The target was ACR from Methanosphaera.

Target sequence: MYELVIYNNKIEQKHIKLEYASNFYKRLIGLMFKNTIKPLLFTQKTSKRHFSSIHTFFMKKTIDILYISEDNKILEYVTLPPWKMYIPKNNQTKYIIELPKNTIKKNKITTNTTIEVVKRI

Starting binder: DDDDDDDDEEFVEAIVAIAEKVAGSPELKELLKEYSAEELKDIAKSMKEQVLEFVKLLKKDGVKGADKVKKAYFNVIDEIKDVLEEKLNQ

In silico complex, binder last:
């Protein structure tokens, strides 16, 4: 099981449970035609930008996306409405996290936010 | 190095498979009913532009199968345009 841990300061940590997509097909199909968006983690074997690309074609809902390096730095983030494609600008992405709309805003996430992607056994 | 080519093939196969699964599907037809003719026009135009931009990226990076991606997604765009035409003729 995976979690996204968001550090707000010494007082509070937020934990978001992540479903795991084991391949590109599962990453793409998991959101199509859905009325509800569940947080999803995809781990890349390579950092080429086209592998990190995503489309929201055929989706009903807006999603938030975090592009995270292997050392847990937020490289990019985007809020993506339906019928869009996004190609990240970086070539360093290790983790892609797809979240319900407003997760970035609610948690005040920026590239300076301290986070951790954690595997729980 | 050579393993990158296998990942490219898996990625291309996955993104093509998505379009092939959606094409002609009742789920796509039901989704498209939710949009006005004006919205479908915007969706089809925007989707075509974005697919072409992505195909250019794949070709620039030497990813084989970019034309298969284009063909598969253009078939879905044509379906969207068919629904648009149906709405305009009502």

Every structure and every effect on binding described here came from computation, not from experiment.

## Round 1: I15H

The replacement I15H changed a helix 1 isoleucine that lay against the target's Leu28 and His55. It was predicted to improve binding, and this design became the incumbent. The histidine kept only the Leu28 contact, while binder Asp7 gained a salt bridge to target Lys45. The local contacts did not explain the gain.

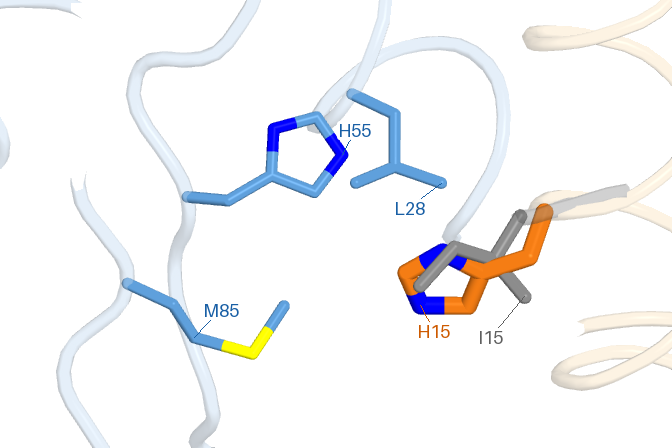
I15H near target Leu28, His55 and Met85, with the old side chain gray, the new one orange and target residues blue. Each close-up shows one of several predicted models, with close polar atoms joined by dashes; the text goes by what most predictions agree on, which may be fewer bonds.

## Round 2: L32K

In helix 2, L32K replaced a leucine touching the target's Trp83. The change was computed to be unfavorable and was dropped. Lysine found no steady partner, so the likely cost was lost nonpolar cover for the tryptophan.

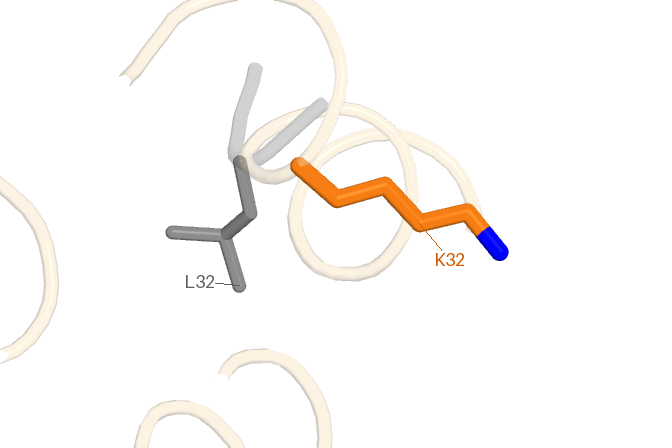
L32K, with the old binder laid onto the new pose.

## Round 3: A14F+L31M

Before A14F+L31M, binder Ala14 touched target Phe24 and Tyr25, and binder Leu31 touched target Phe33, Phe58, Lys60 and Trp83. The pair was predicted to impair binding. On the target, the phenylalanine traded Tyr25 for Arg27, Leu28 and Leu31, and the methionine added Met59. Binder Glu10 and Phe11 lost target Phe24, suggesting that added bulk displaced helix 1.

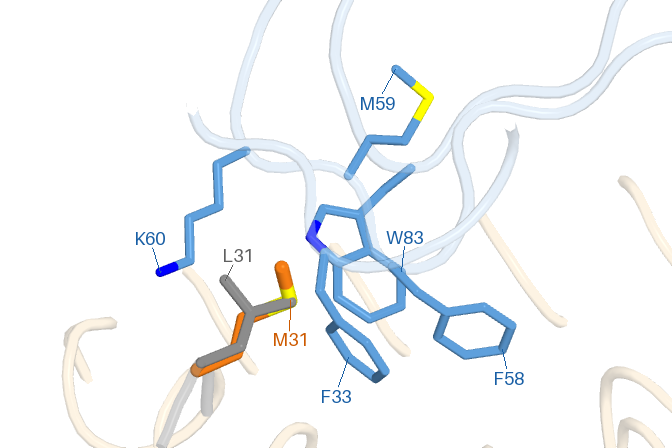
L31M among target Phe33, Phe58, Met59, Lys60 and Trp83.

## Round 4: A14F+I18D

A14F+I18D changed the same alanine along with binder Ile18, which rested on target Tyr25, Leu28, Ile29 and Met32. This was computed to be unfavorable. The phenylalanine kept alanine's partners, but the aspartate retained only Tyr25. Placing a charge on a nonpolar patch was a plausible cost, though neither replacement was tested alone.

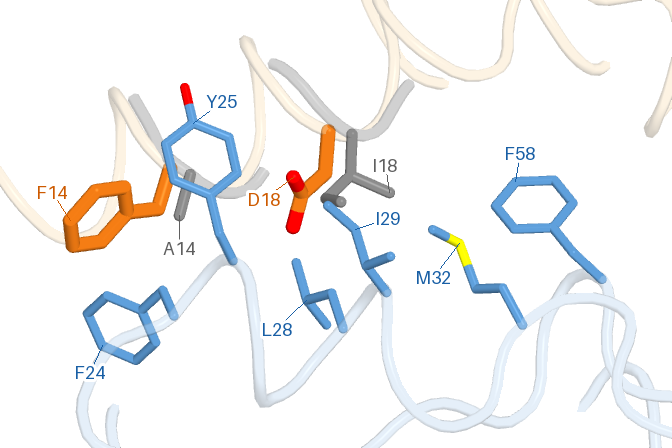
A14F+I18D near target Phe24, Tyr25, Leu28, Ile29 and Met32.

## Round 5: V22M+D61E

V22M+D61E altered a valine against target Phe33 and Phe58 and an aspartate hydrogen-bonded to target His50. Predicted binding was essentially unchanged, so the incumbent stayed. The methionine also reached target Met32, while the glutamate only grazed His50. The effects may have cancelled, or both may have been small.

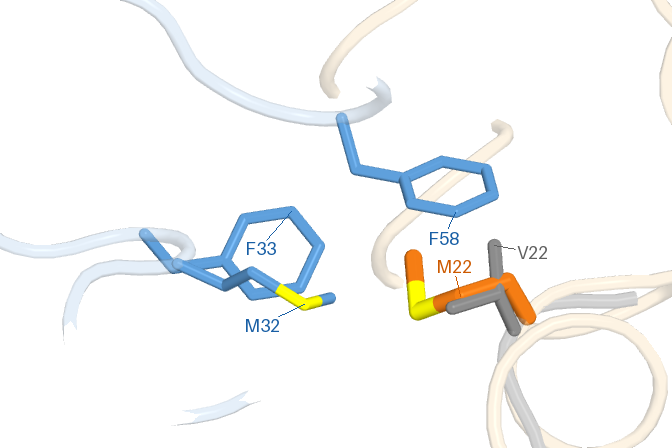
V22M beside target Met32, Phe33 and Phe58.

## Round 6: D7L

D7L removed a helix 1 aspartate that formed a salt bridge with target Lys45 and touched Phe51. The replacement was computed to be neutral and was not kept. Leucine lay against target Lys45, Thr46 and Phe51, perhaps making up in packing for the lost charge pair.

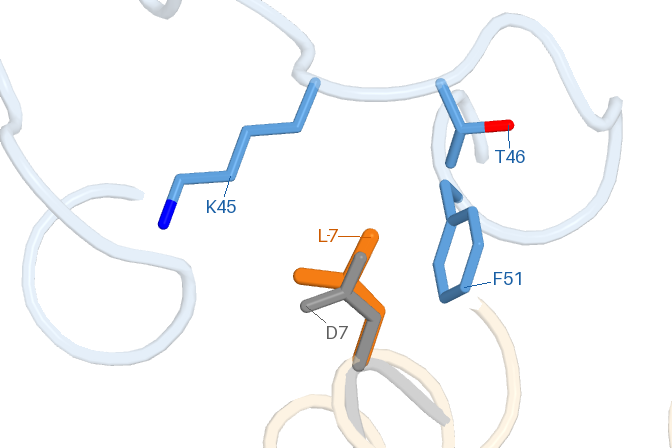
D7L beside target Lys45, Thr46 and Phe51.

## Round 7: D4V+V22L

Next came D4V+V22L. Binder Asp4 had formed a salt bridge with target Lys48, and binder Val22 had met target Phe33 and Phe58. Together the replacements were predicted to impair binding. The leucine kept both rings, but the new valine scarcely reached Lys48, and binder Met47 and Tyr73 lost target Phe58. Either the missing bridge or the disturbed packing could have been responsible.

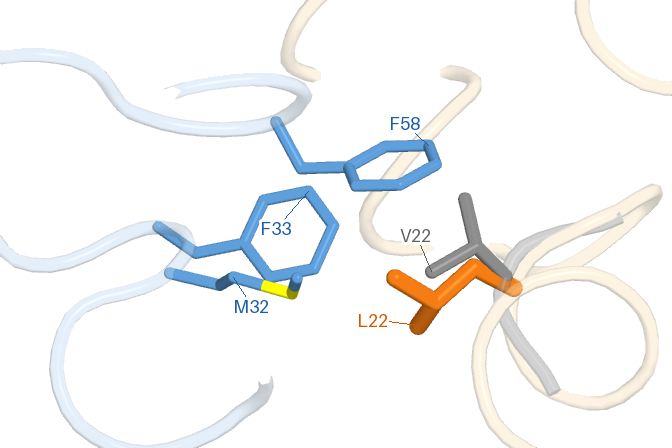
V22L near target Met32, Phe33 and Phe58.

## Round 8: F54Y+I80V

F54Y+I80V changed a helix 3 phenylalanine on target Ser53 and Met85 and a helix 4 isoleucine on target Trp83. The computed effect was unfavorable. Tyrosine added contacts, including a hydrogen bond to the backbone of target His50, while the shorter valine lost Trp83. That loss, or the cost of burying a hydroxyl, may have outweighed the additions.

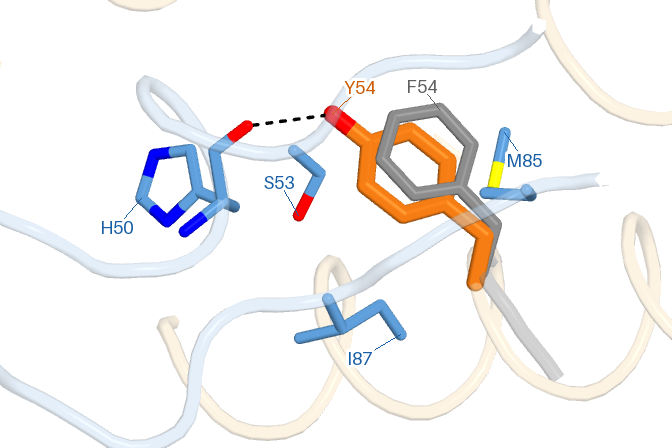
F54Y among target His50, Ser53, Met85 and Ile87.

## Round 9: D61S

D61S shortened the helix 3 aspartate that hydrogen-bonded to target His50. Binding was predicted to stay about the same, and the incumbent remained. Serine hardly reached the histidine, suggesting, as in round 5, that this hydrogen bond contributed little.

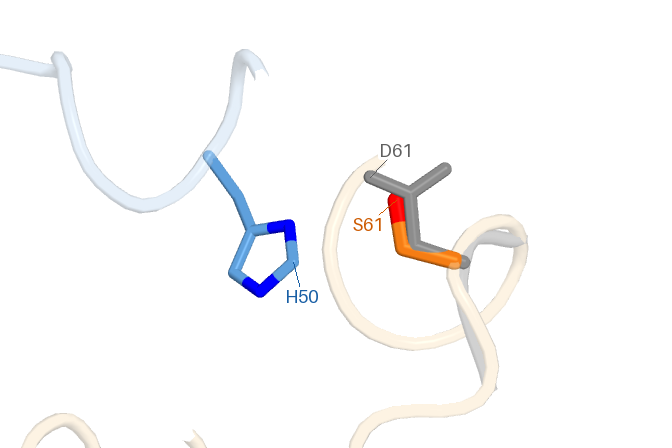
D61S beside target His50.

## Round 10: L32N+S46R

L32N+S46R replaced the leucine on target Trp83 and a serine that only brushed target Trp83 and Lys84. The pair was computed to be unfavorable. Arginine met Trp83 and hydrogen-bonded to the backbone of target Pro82, but asparagine had no stable contact. Given round 2, losing the leucine was a likely contributor.

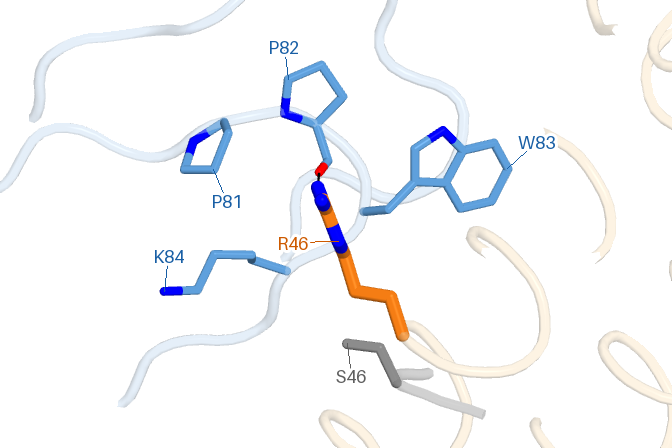
S46R near target Pro81, Pro82, Trp83 and Lys84.

## Round 11: E10D+Y73V

In E10D+Y73V, the original glutamate lay against target Phe24, while the tyrosine hydrogen-bonded to target His55 and touched Phe58. These replacements were predicted to impair binding. Aspartate only skimmed Phe24, and valine made no lasting contact. Both were probably too short, although their effects could not be separated.

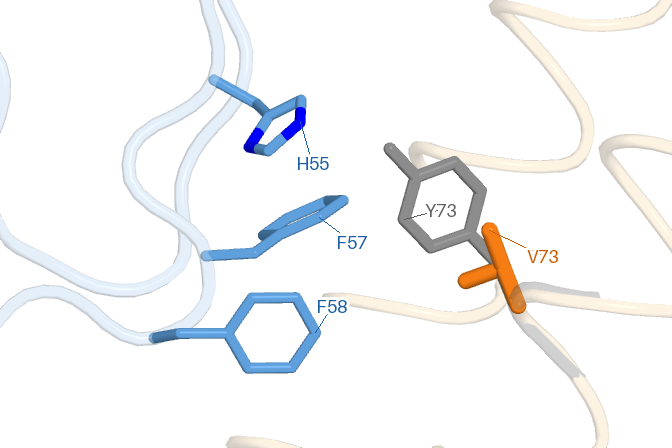
Y73V near target His55, Phe57 and Phe58.

## Round 12: I18A+Q50A

I18A+Q50A trimmed the isoleucine on target Tyr25, Leu28, Ile29 and Met32, and a helix 3 glutamine that touched target Lys84 and Met85 and hydrogen-bonded to the backbone of Trp83 and Met85. The combination was computed to be favorable and became the incumbent, with His15 retained.

Binder Ala18 kept target Tyr25 and Leu28, and binder Ala50 met target Phe57. The binder's Ser46 now hydrogen-bonded to the target's Trp83 backbone, while binder Glu53 and Tyr73 reached target Ile87 and Phe57, respectively. Smaller side chains may have let the helices settle more snugly, but neither alanine could be credited alone.

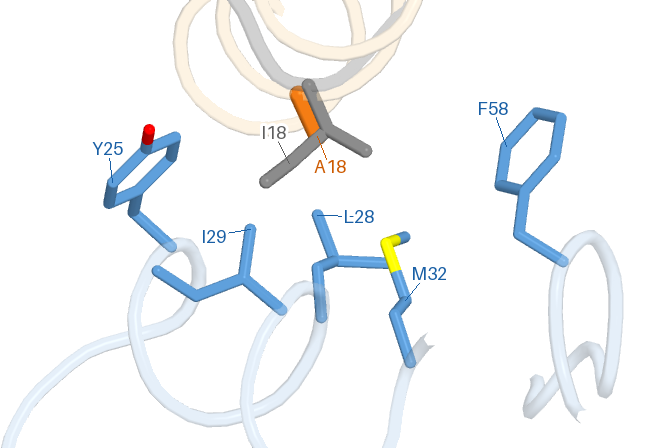
I18A near target Tyr25, Leu28, Ile29, Met32 and Phe58.

## Round 13: L31F

L31F enlarged the helix 2 leucine seated among target Phe33, Phe58, Lys60 and Trp83. It was predicted to impair binding severely relative to the new incumbent. Phenylalanine kept all those partners and added target Met59, so lost contacts were not the explanation. The rigid ring may have fitted poorly in a space suited to leucine.

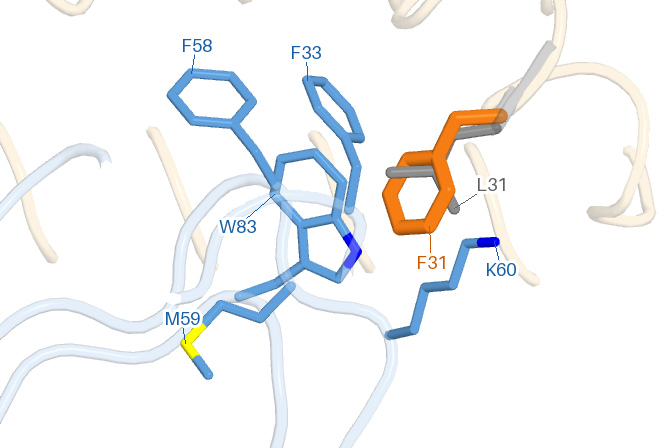
L31F among target Phe33, Phe58, Met59, Lys60 and Trp83.

## Round 14: L57K

In helix 3, L57K replaced a leucine against target His50 and Ile87. The change was computed to be unfavorable. Lysine kept Ile87 but left His50 and brought its positive charge near target Arg49, probably adding repulsion to the loss of packing.

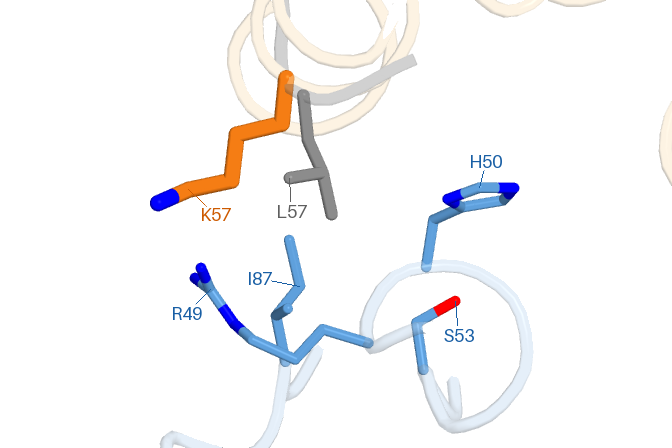
L57K near target Arg49, His50, Ser53 and Ile87.

## Round 15: I43N+L57N

I43N+L57N changed that leucine again, together with an isoleucine on target Trp83. Binding was predicted to be impaired. Binder Asn43 still touched Trp83, and binder Asn57 hydrogen-bonded to target Arg49 but gave up His50 and Ile87. Polar amides seemed poor substitutes for hydrocarbon at one or both sites.

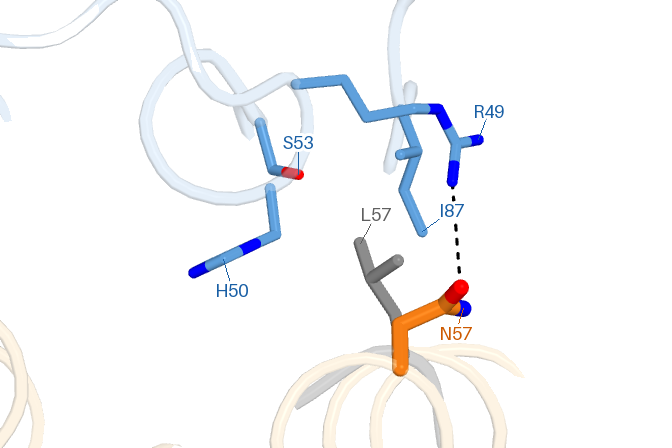
L57N near target Arg49, His50, Ser53 and Ile87.

## Round 16: D7Y+L57R

D7Y+L57R replaced binder Asp7, by now touching only target Phe51, and the leucine on target His50 and Ile87. The pair was computed to be unfavorable. Tyrosine spread over target Lys45, Thr46 and Phe51, while arginine lay against target Ile87 and Arg49. As with lysine, repulsion from Arg49 was a plausible cause.

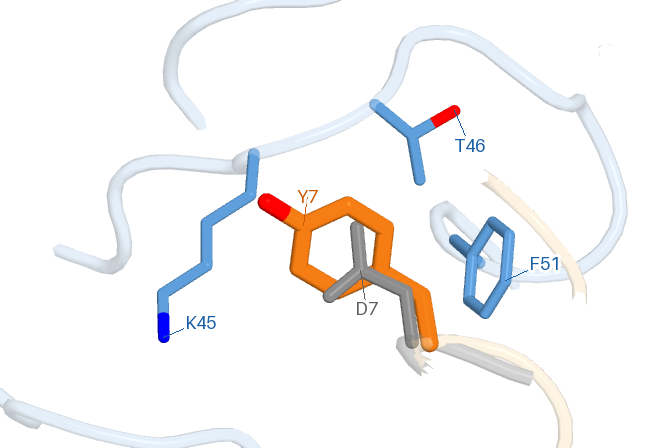
D7Y beside target Lys45, Thr46 and Phe51.

## Round 17: A50F

A50F put a ring in place of the alanine touching target Phe57. The computed effect was neutral, so alanine stayed. Phenylalanine kept Phe57 and added target Lys84 and Met85. The site apparently had room for bulk, which argued against small size here being the source of the gain in round 12.

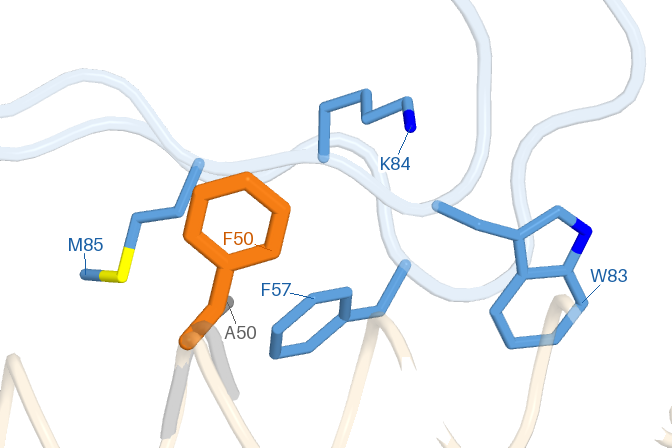
A50F among target Phe57, Trp83, Lys84 and Met85.

## Round 18: F11Y+L31M

F11Y+L31M altered a phenylalanine against target Phe24, His50 and Phe51, and the leucine among target Phe33, Phe58, Lys60 and Trp83. The pair was predicted to impair binding. Both kept their partners, with tyrosine adding a hydrogen bond to the His50 backbone and methionine reaching target Met59. Rounds 3 and 13 cast suspicion on replacing binder Leu31, though a cost from the hydroxyl remained possible.

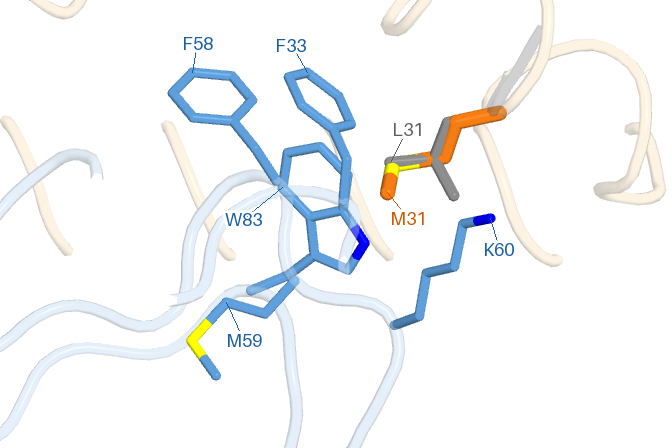
L31M among target Phe33, Phe58, Met59, Lys60 and Trp83.

## What the predictions favored

The best design carried I15H+I18A+Q50A and was predicted to bind far better than the start, with a confidently modelled interface.

Final binder: DDDDDDDDEEFVEAHVAAAEKVAGSPELKELLKEYSAEELKDIAKSMKEAVLEFVKLLKKDGVKGADKVKKAYFNVIDEIKDVLEEKLNQ

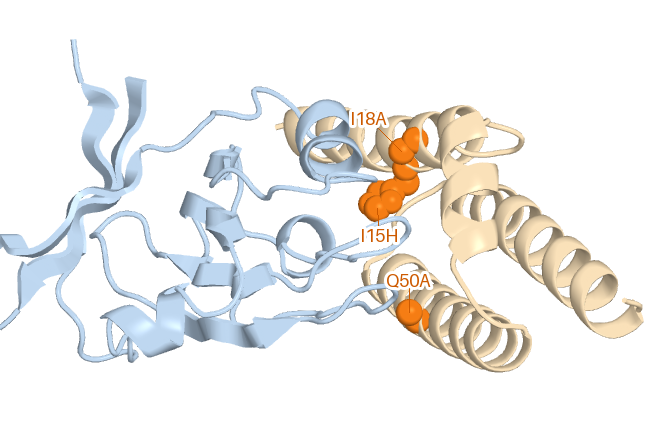
The final complex, with the target pale blue, the binder pale orange and the side chains changed by I15H+I18A+Q50A as orange spheres.

The predictions favored a largely nonpolar binder face over the target's aromatic residues. Binder Phe11 covered target Phe24, His50 and Phe51, while binder Val22, Leu31, Ile43, Met47, Tyr73 and Ile80 lined the surface formed by target Phe33, Phe57, Phe58 and Trp83. On the binder, leucine was preferred at positions 31, 32 and 57, histidine at 15, and alanine at 18 combined with alanine or phenylalanine at 50. Position 7 tolerated leucine, and position 61 tolerated serine.

The predictions argued most strongly against phenylalanine at binder position 31, and also against a polar residue at 32 or a positive charge at 57, beside target Arg49. Paired replacements gave weaker warnings against aspartate at 18 and against shortening binder Tyr73 or Ile80. Extra contacts and hydrogen bonds did not reliably improve predicted binding, which seemed to depend more on side chains matching the target's shape and charge.